# Tuning a nanobody against a DUF4183 protein

The starting design is a 113-residue nanobody (VHH) modelled against a DUF4183 domain-containing protein from Bacillales, shown by what may be a single domain. All structures and changes in binding are computed, and none has been confirmed by measurement.

Target: MALKIMKLAVFATTNVTANPVVSTFFYENAAQVVGAGTITIPVESFWTDTGANASTLPALTTNNSFFNVFINGIQQMGNLLAYTPGDTGTGQLVVTVPEGSTVEAGVPIVLSVTNYTPAAATDILT

Starting nanobody: EVQLVESGGGVVQPGGSLRLSCVASRIIVRFSIMAWYRQTPGNQRDWLATISIFGRPYYADSVKGRFTVSRDNAKNTVYLQMNSLRPEDTALYYCRDSRFDYWGQGTLVTVSS

Residues are numbered sequentially along each chain, not by an antibody scheme.

The nanobody sits across target strands and loops with an acidic residue at either side. Target Glu28 takes hydrogen bonds from CDR2 residues Ser52 and Tyr58 and a salt bridge from Arg56, with binder Phe54 alongside. Target Glu104 accepts a hydrogen bond from framework Tyr37 and pairs with CDR3 Arg96. Between them, binder Ile33, Thr50 and framework Trp47 cover the target's Ala31, Ala105, Gly106 and Val107. The target has its own Trp47, which lies against binder Arg56.

## Candidate 1: p.Thr50Trp

The mutation p.Thr50Trp is predicted to weaken binding. In CDR2, the small Thr50 rests against target Ala105. With tryptophan there, the complex cannot be modelled reliably, plausibly because the large ring has too little room.

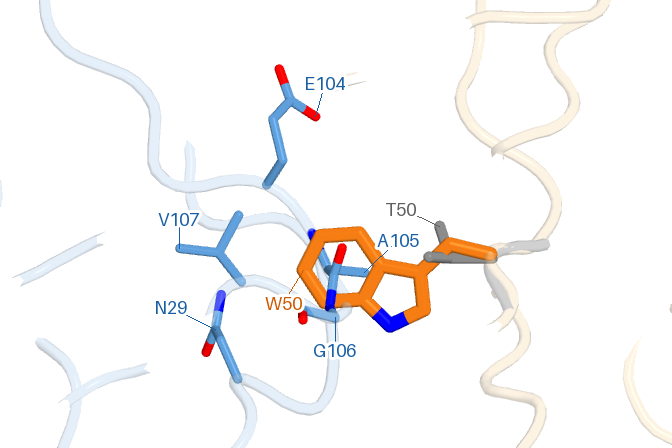
The p.Thr50Trp variant is overlaid on the earlier pose near target Glu104 to Val107, with the old side chain gray, the new one orange and target residues blue. Dashes in these pictures mark polar contacts in a single prediction; the discussion ignores those that don't recur across predictions.

## Candidate 2: p.Arg96Leu

Weaker binding is predicted for p.Arg96Leu. Leucine cannot reproduce the salt bridge from CDR3 to target Glu104, and the nanobody's placement becomes uncertain. The cause could be either the lost charge or the arrival of a hydrophobic group beside a carboxylate.

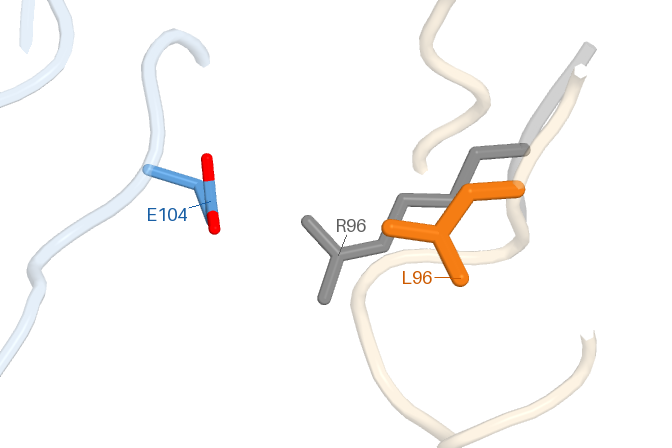
The p.Arg96Leu mutation is shown with target Glu104.

## Candidate 3: p.Thr50Phe, p.Phe54Tyr, p.Arg56Lys and p.Arg96Lys

Together, p.Thr50Phe, p.Phe54Tyr, p.Arg56Lys and p.Arg96Lys are predicted to weaken binding. They alter the binder's contacts with target Ala105, Glu28, Trp47 and Glu104 at once, and no dependable complex emerges. The lysines preserve charge and tyrosine adds only a hydroxyl, so the bulk at position 50 is a suspect, though it is not isolated here.

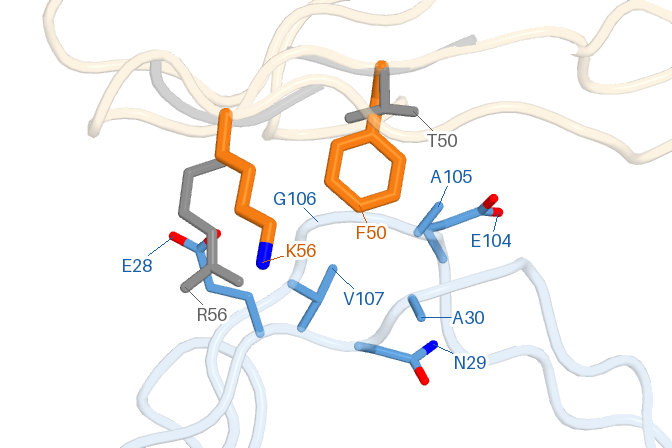
The variant is overlaid on the earlier pose, showing p.Arg56Lys and p.Thr50Phe near target Glu28, Glu104 and Ala105.

## Candidate 4: p.Thr50Pro

With p.Thr50Pro, predicted binding weakens. Proline is close to threonine in size, yet the model no longer settles on how the chains meet. Losing the hydroxyl and constraining the backbone may both disturb the binder's fit against target Ala105.

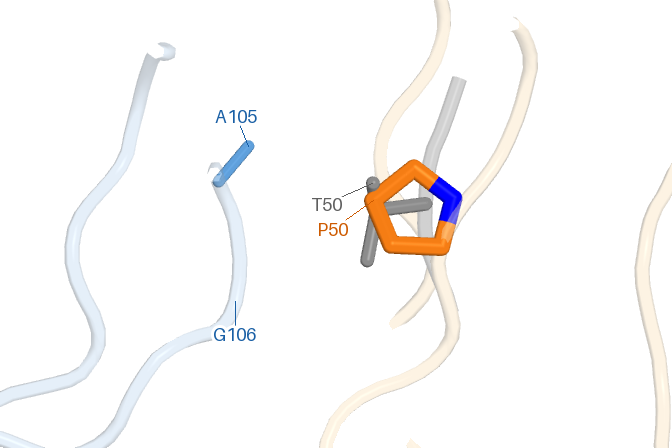
The p.Thr50Pro mutation is shown beside target Ala105 and Gly106.

## Candidate 5: p.Arg30Ala, p.Ile33Ala, p.Ser52Gly and p.Phe100Tyr

The combination of p.Arg30Ala, p.Ile33Ala, p.Ser52Gly and p.Phe100Tyr is expected to weaken binding. Binder Arg30 and Phe100 have no lasting target contact, whereas Ile33 covers target Gly106 and Val107, and Ser52 hydrogen-bonds to target Glu28. Trimming these last two could explain the uncertain docking, but their effects cannot be separated.

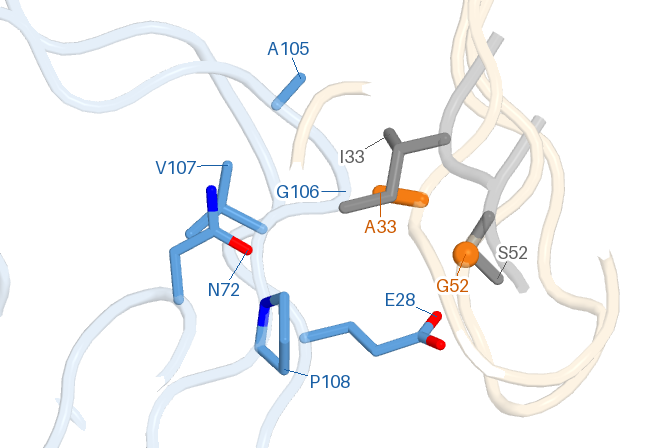
The p.Ile33Ala and p.Ser52Gly mutations are shown near target Glu28, Gly106 and Val107.

## Candidate 6: p.Arg99Asn

Predicted binding is essentially unchanged by p.Arg99Asn. Both side chains at this CDR3 position only graze target Asn72, so the positive charge seems to contribute little. The starting design remains the best design so far.

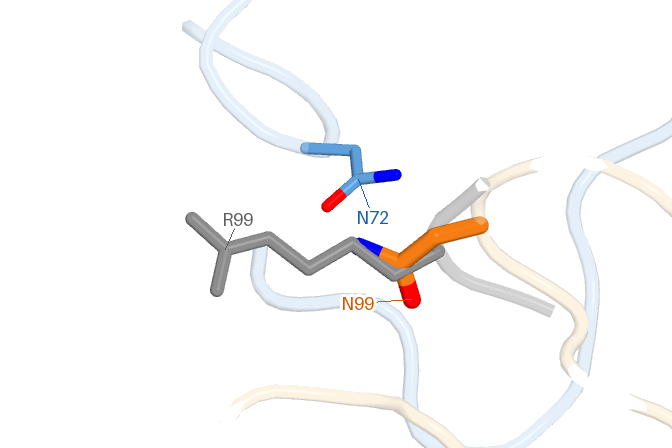
The p.Arg99Asn mutation is shown with target Asn72.

## Candidate 7: p.Ile28Asp

The mutation p.Ile28Asp is predicted to strengthen binding. It replaces a hydrophobic CDR1 side chain with an acidic one, but neither keeps contact with the target, so the contacts do not explain the gain. This becomes the best design so far, and Asp28 is carried forward.

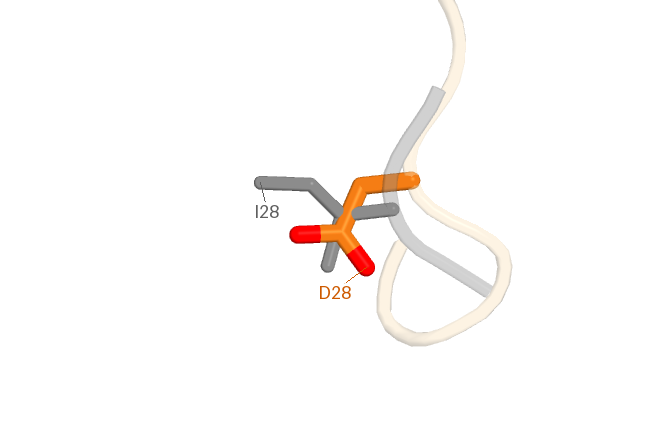
The p.Ile28Asp mutation is shown with no target residue close enough to draw.

## Candidate 8: p.Tyr58Ala

A large weakening of binding is predicted for p.Tyr58Ala. The binder's tyrosine hydrogen-bonds to target Glu28 while its ring lies against Glu28, Ala30 and Gly106. Alanine can do neither job, and no reliable pose remains. The ring probably matters because it spans two separate stretches of the target chain.

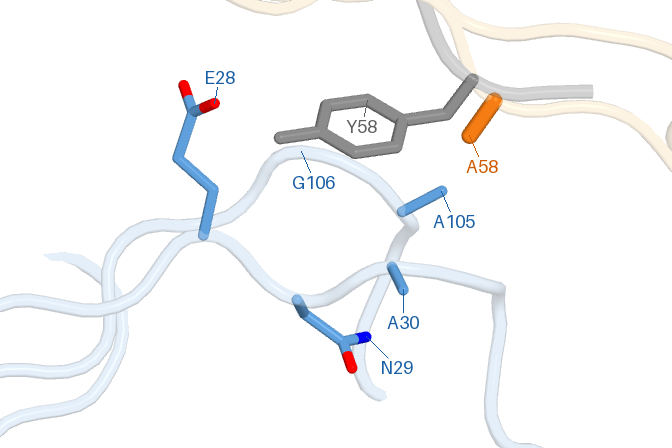
The p.Tyr58Ala mutation is shown near target Glu28, Ala30 and Gly106.

## Candidate 9: p.Thr50Ser

The mutation p.Thr50Ser is predicted to weaken binding sharply. Serine keeps the hydroxyl and lacks only a methyl group, yet the nanobody can no longer be placed with confidence. Since larger residues also fare poorly, the space against target Ala105 appears to suit threonine's particular shape.

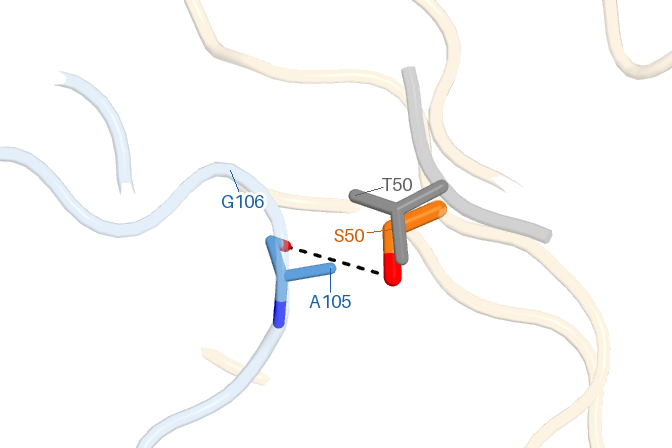
The p.Thr50Ser mutation is shown beside target Ala105 and Gly106.

## Candidate 10: p.Ser98Ile

The mutation p.Ser98Ile is predicted to strengthen binding greatly. This CDR3 position lies against target Glu104 both before and after, but isoleucine offers more nonpolar surface, which may fit the glutamate's hydrocarbon stem. Binder Thr50 also gains a hydrogen bond to the backbone of target Ala105, suggesting a small shift in seating. Ile98 joins Asp28 in the best design so far.

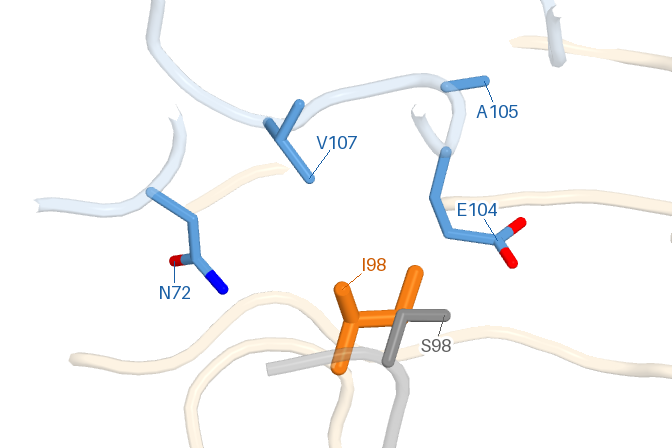
The p.Ser98Ile mutation is shown near target Asn72, Glu104, Ala105 and Val107.

## Candidate 11: p.Phe54Arg

For p.Phe54Arg, little change in binding is predicted. Phe54 in CDR2 now only brushes target Glu28, whereas arginine lies against both Glu28 and the target's Trp47. Binder Arg56 meanwhile loses its contact with that tryptophan, so the exchange may cancel out. The candidate is set aside.

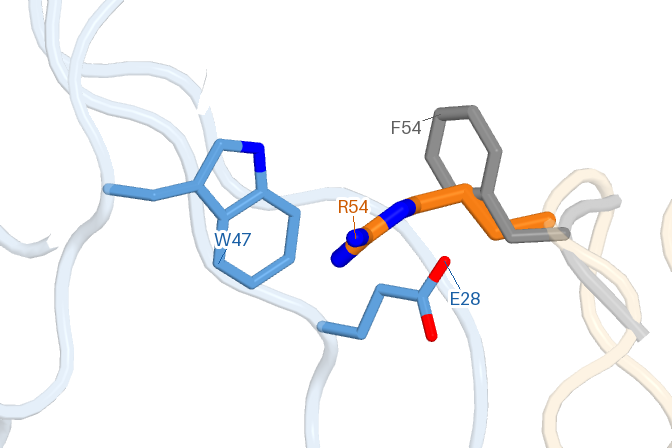
The p.Phe54Arg mutation is shown with target Glu28 and Trp47.

## Candidate 12: p.Phe54Arg, p.Pro57Leu, p.Arg99Asn and p.Phe100Tyr

Combining p.Phe54Arg, p.Pro57Leu, p.Arg99Asn and p.Phe100Tyr is predicted to strengthen binding. Binder Asn99 now hydrogen-bonds to target Asn72, as two amides readily can. Position 54 still only grazes target Glu28, positions 57 and 100 still lack lasting target contacts, and binder Thr50 loses its hydrogen bond to the target backbone.

Arg54 and Asn99 were each neutral alone in earlier backgrounds, so no single mutation can take the credit. All four enter the best design so far.

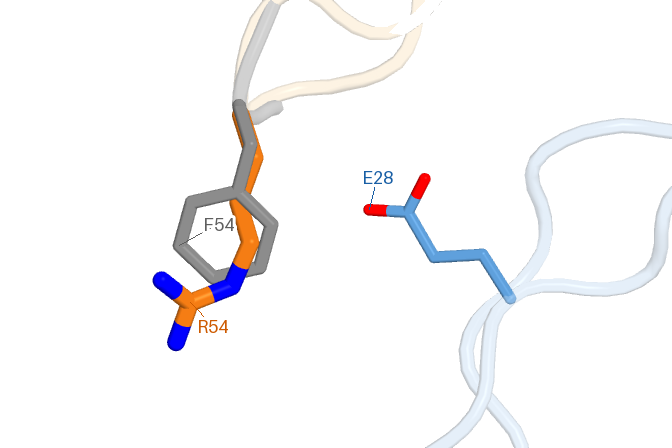
The p.Phe54Arg mutation is shown with target Glu28.

## Candidate 13: p.Ile98Val

Binding is predicted to hold steady with p.Ile98Val. Valine is one carbon smaller but still rests against target Glu104, suggesting that a branched nonpolar side chain is enough here. With no gain, the binder keeps Ile98.

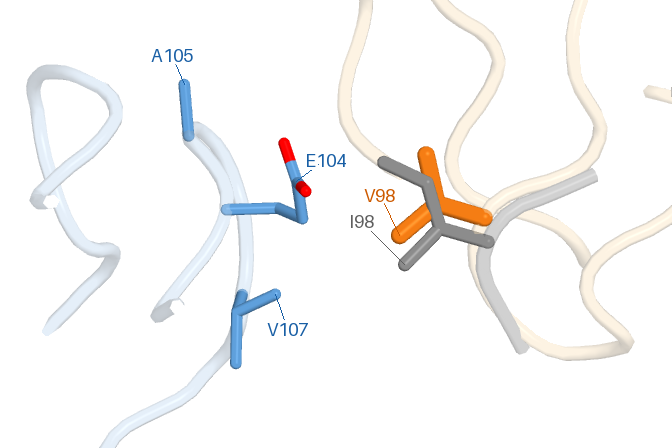
The p.Ile98Val mutation is shown near target Glu104, Ala105 and Val107.

## Candidate 14: p.Ser52Tyr

Much weaker binding is predicted for p.Ser52Tyr. The binder's serine hydrogen-bonds to target Glu28 at short range. Tyrosine carries its hydroxyl at the far end of a ring, which probably overshoots the carboxylate and crowds the site. The modelled pose becomes unreliable.

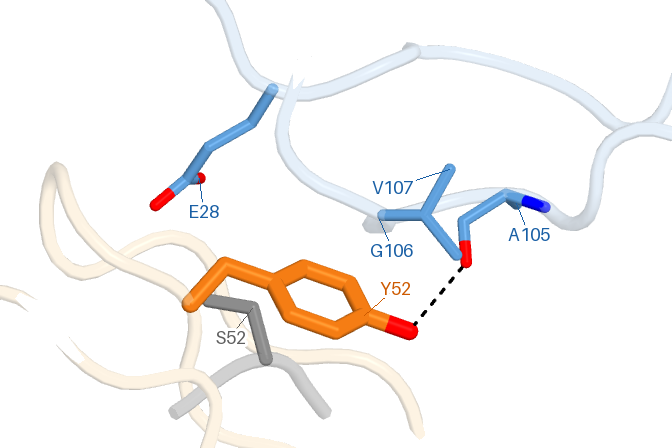
The p.Ser52Tyr mutation is shown near target Glu28 and Ala105 to Val107.

## Candidate 15: p.Arg56Lys

The mutation p.Arg56Lys leaves predicted binding about the same. Arginine forms a salt bridge with target Glu28 and leans on target Trp47, while lysine only brushes Glu28. Binder Arg54 moves against the tryptophan, which may compensate. Arg56 is retained.

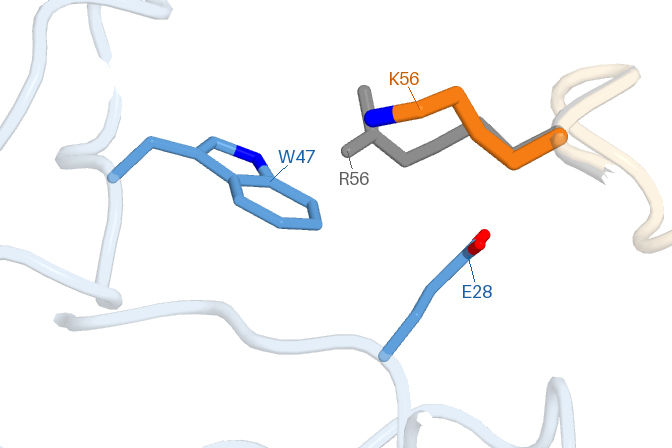
The p.Arg56Lys mutation is shown with target Glu28 and Trp47.

## Candidate 16: p.Arg96Thr

No appreciable change in binding is predicted for p.Arg96Thr. The salt bridge to target Glu104 disappears and threonine makes no lasting contact, so the bridge seems dispensable in this background. The earlier setback with leucine may reflect its hydrophobic bulk or an interface that then lacked Ile98 and the other retained mutations. The binder keeps Arg96.

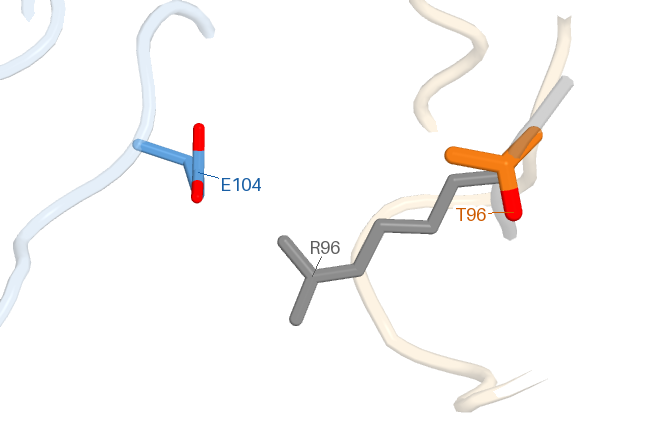
The p.Arg96Thr mutation is shown with target Glu104.

## Candidate 17: p.Arg56His

With p.Arg56His, predicted binding stays level. Histidine replaces the salt bridge with a hydrogen bond to target Glu28, and its ring lies against Glu28 and target Trp47. A flat polar group seems an adequate substitute, but the best design so far is unchanged.

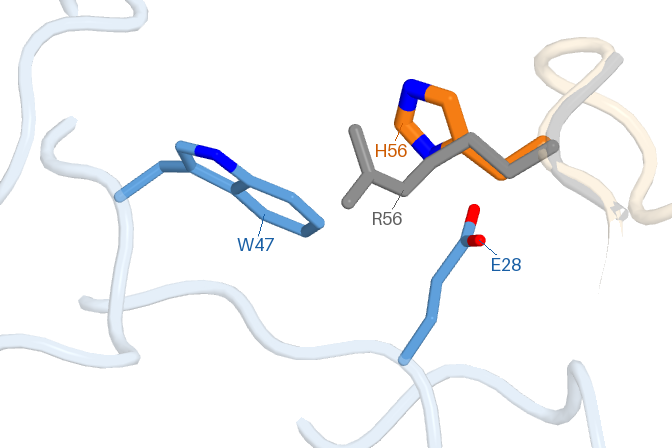
The p.Arg56His mutation is shown with target Glu28 and Trp47.

## Candidate 18: p.Thr50Arg

The mutation p.Thr50Arg is predicted to weaken binding severely. A long, charged side chain replaces the binder's compact contact with target Ala105, and no trustworthy complex results. Despite the nearby target Glu104, arginine probably cannot fit this space, so Thr50 stays.

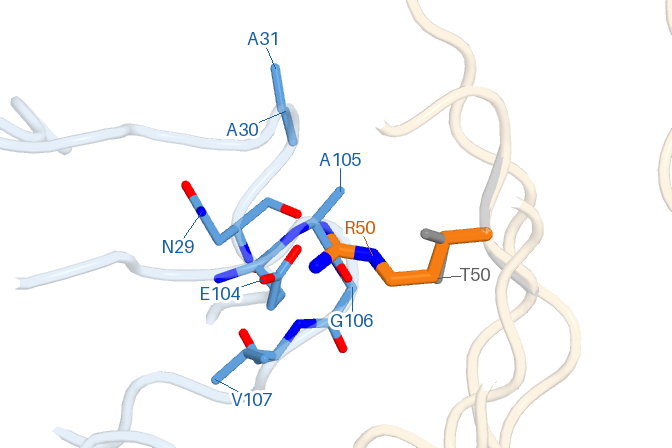
The p.Thr50Arg variant is overlaid on the earlier pose near target Ala30, Ala31, Glu104 and Ala105.

## The final design

The best design overall is candidate 12, carrying p.Ile28Asp, p.Phe54Arg, p.Pro57Leu, p.Ser98Ile, p.Arg99Asn and p.Phe100Tyr. It is predicted to bind far more strongly than the starting design, and its interface is modelled with confidence.

Final nanobody: EVQLVESGGGVVQPGGSLRLSCVASRIDVRFSIMAWYRQTPGNQRDWLATISIRGRLYYADSVKGRFTVSRDNAKNTVYLQMNSLRPEDTALYYCRDINYDYWGQGTLVTVSS

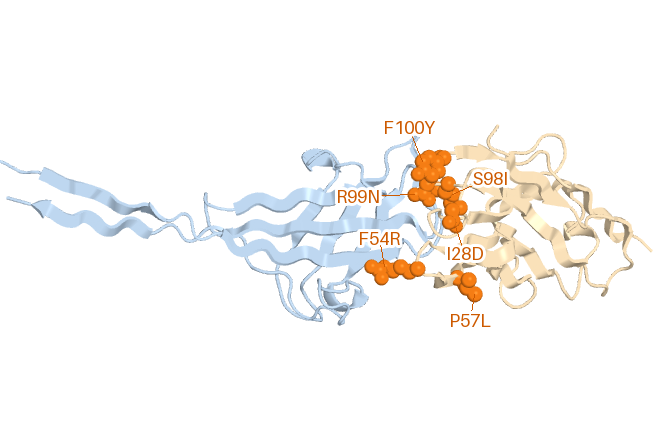
The final complex shows the target in pale blue, the binder in pale orange and the side chains that differ from the start as orange spheres.

## What this target wants from a binder

The predictions favor a close fit over the target's small residues, flanked by polar contacts to its glutamates. Binder position 50 favors threonine against target Ala105, and position 58 favors a tyrosine that joins target Glu28 to Ala30 and Gly106. Position 52 appears to need a small hydrogen-bond donor for target Glu28. Binder Ile33, Tyr37 and Trp47 persist in the interface, although none was tested alone.

In CDR3, the predictions favor isoleucine or valine at position 98 against target Glu104, and Asn99 can supply a hydrogen bond to target Asn72. The salt bridges are more negotiable: in the improved binder, position 56 tolerates lysine or histidine, and position 96 tolerates threonine. Binder Asp28 is favored for reasons the contacts do not reveal.

The changes to avoid, by these predictions, are resizing or stiffening position 50, adding bulk at 52, stripping the aromatic side chain from 58 and, at least in the starting background, placing leucine at 96.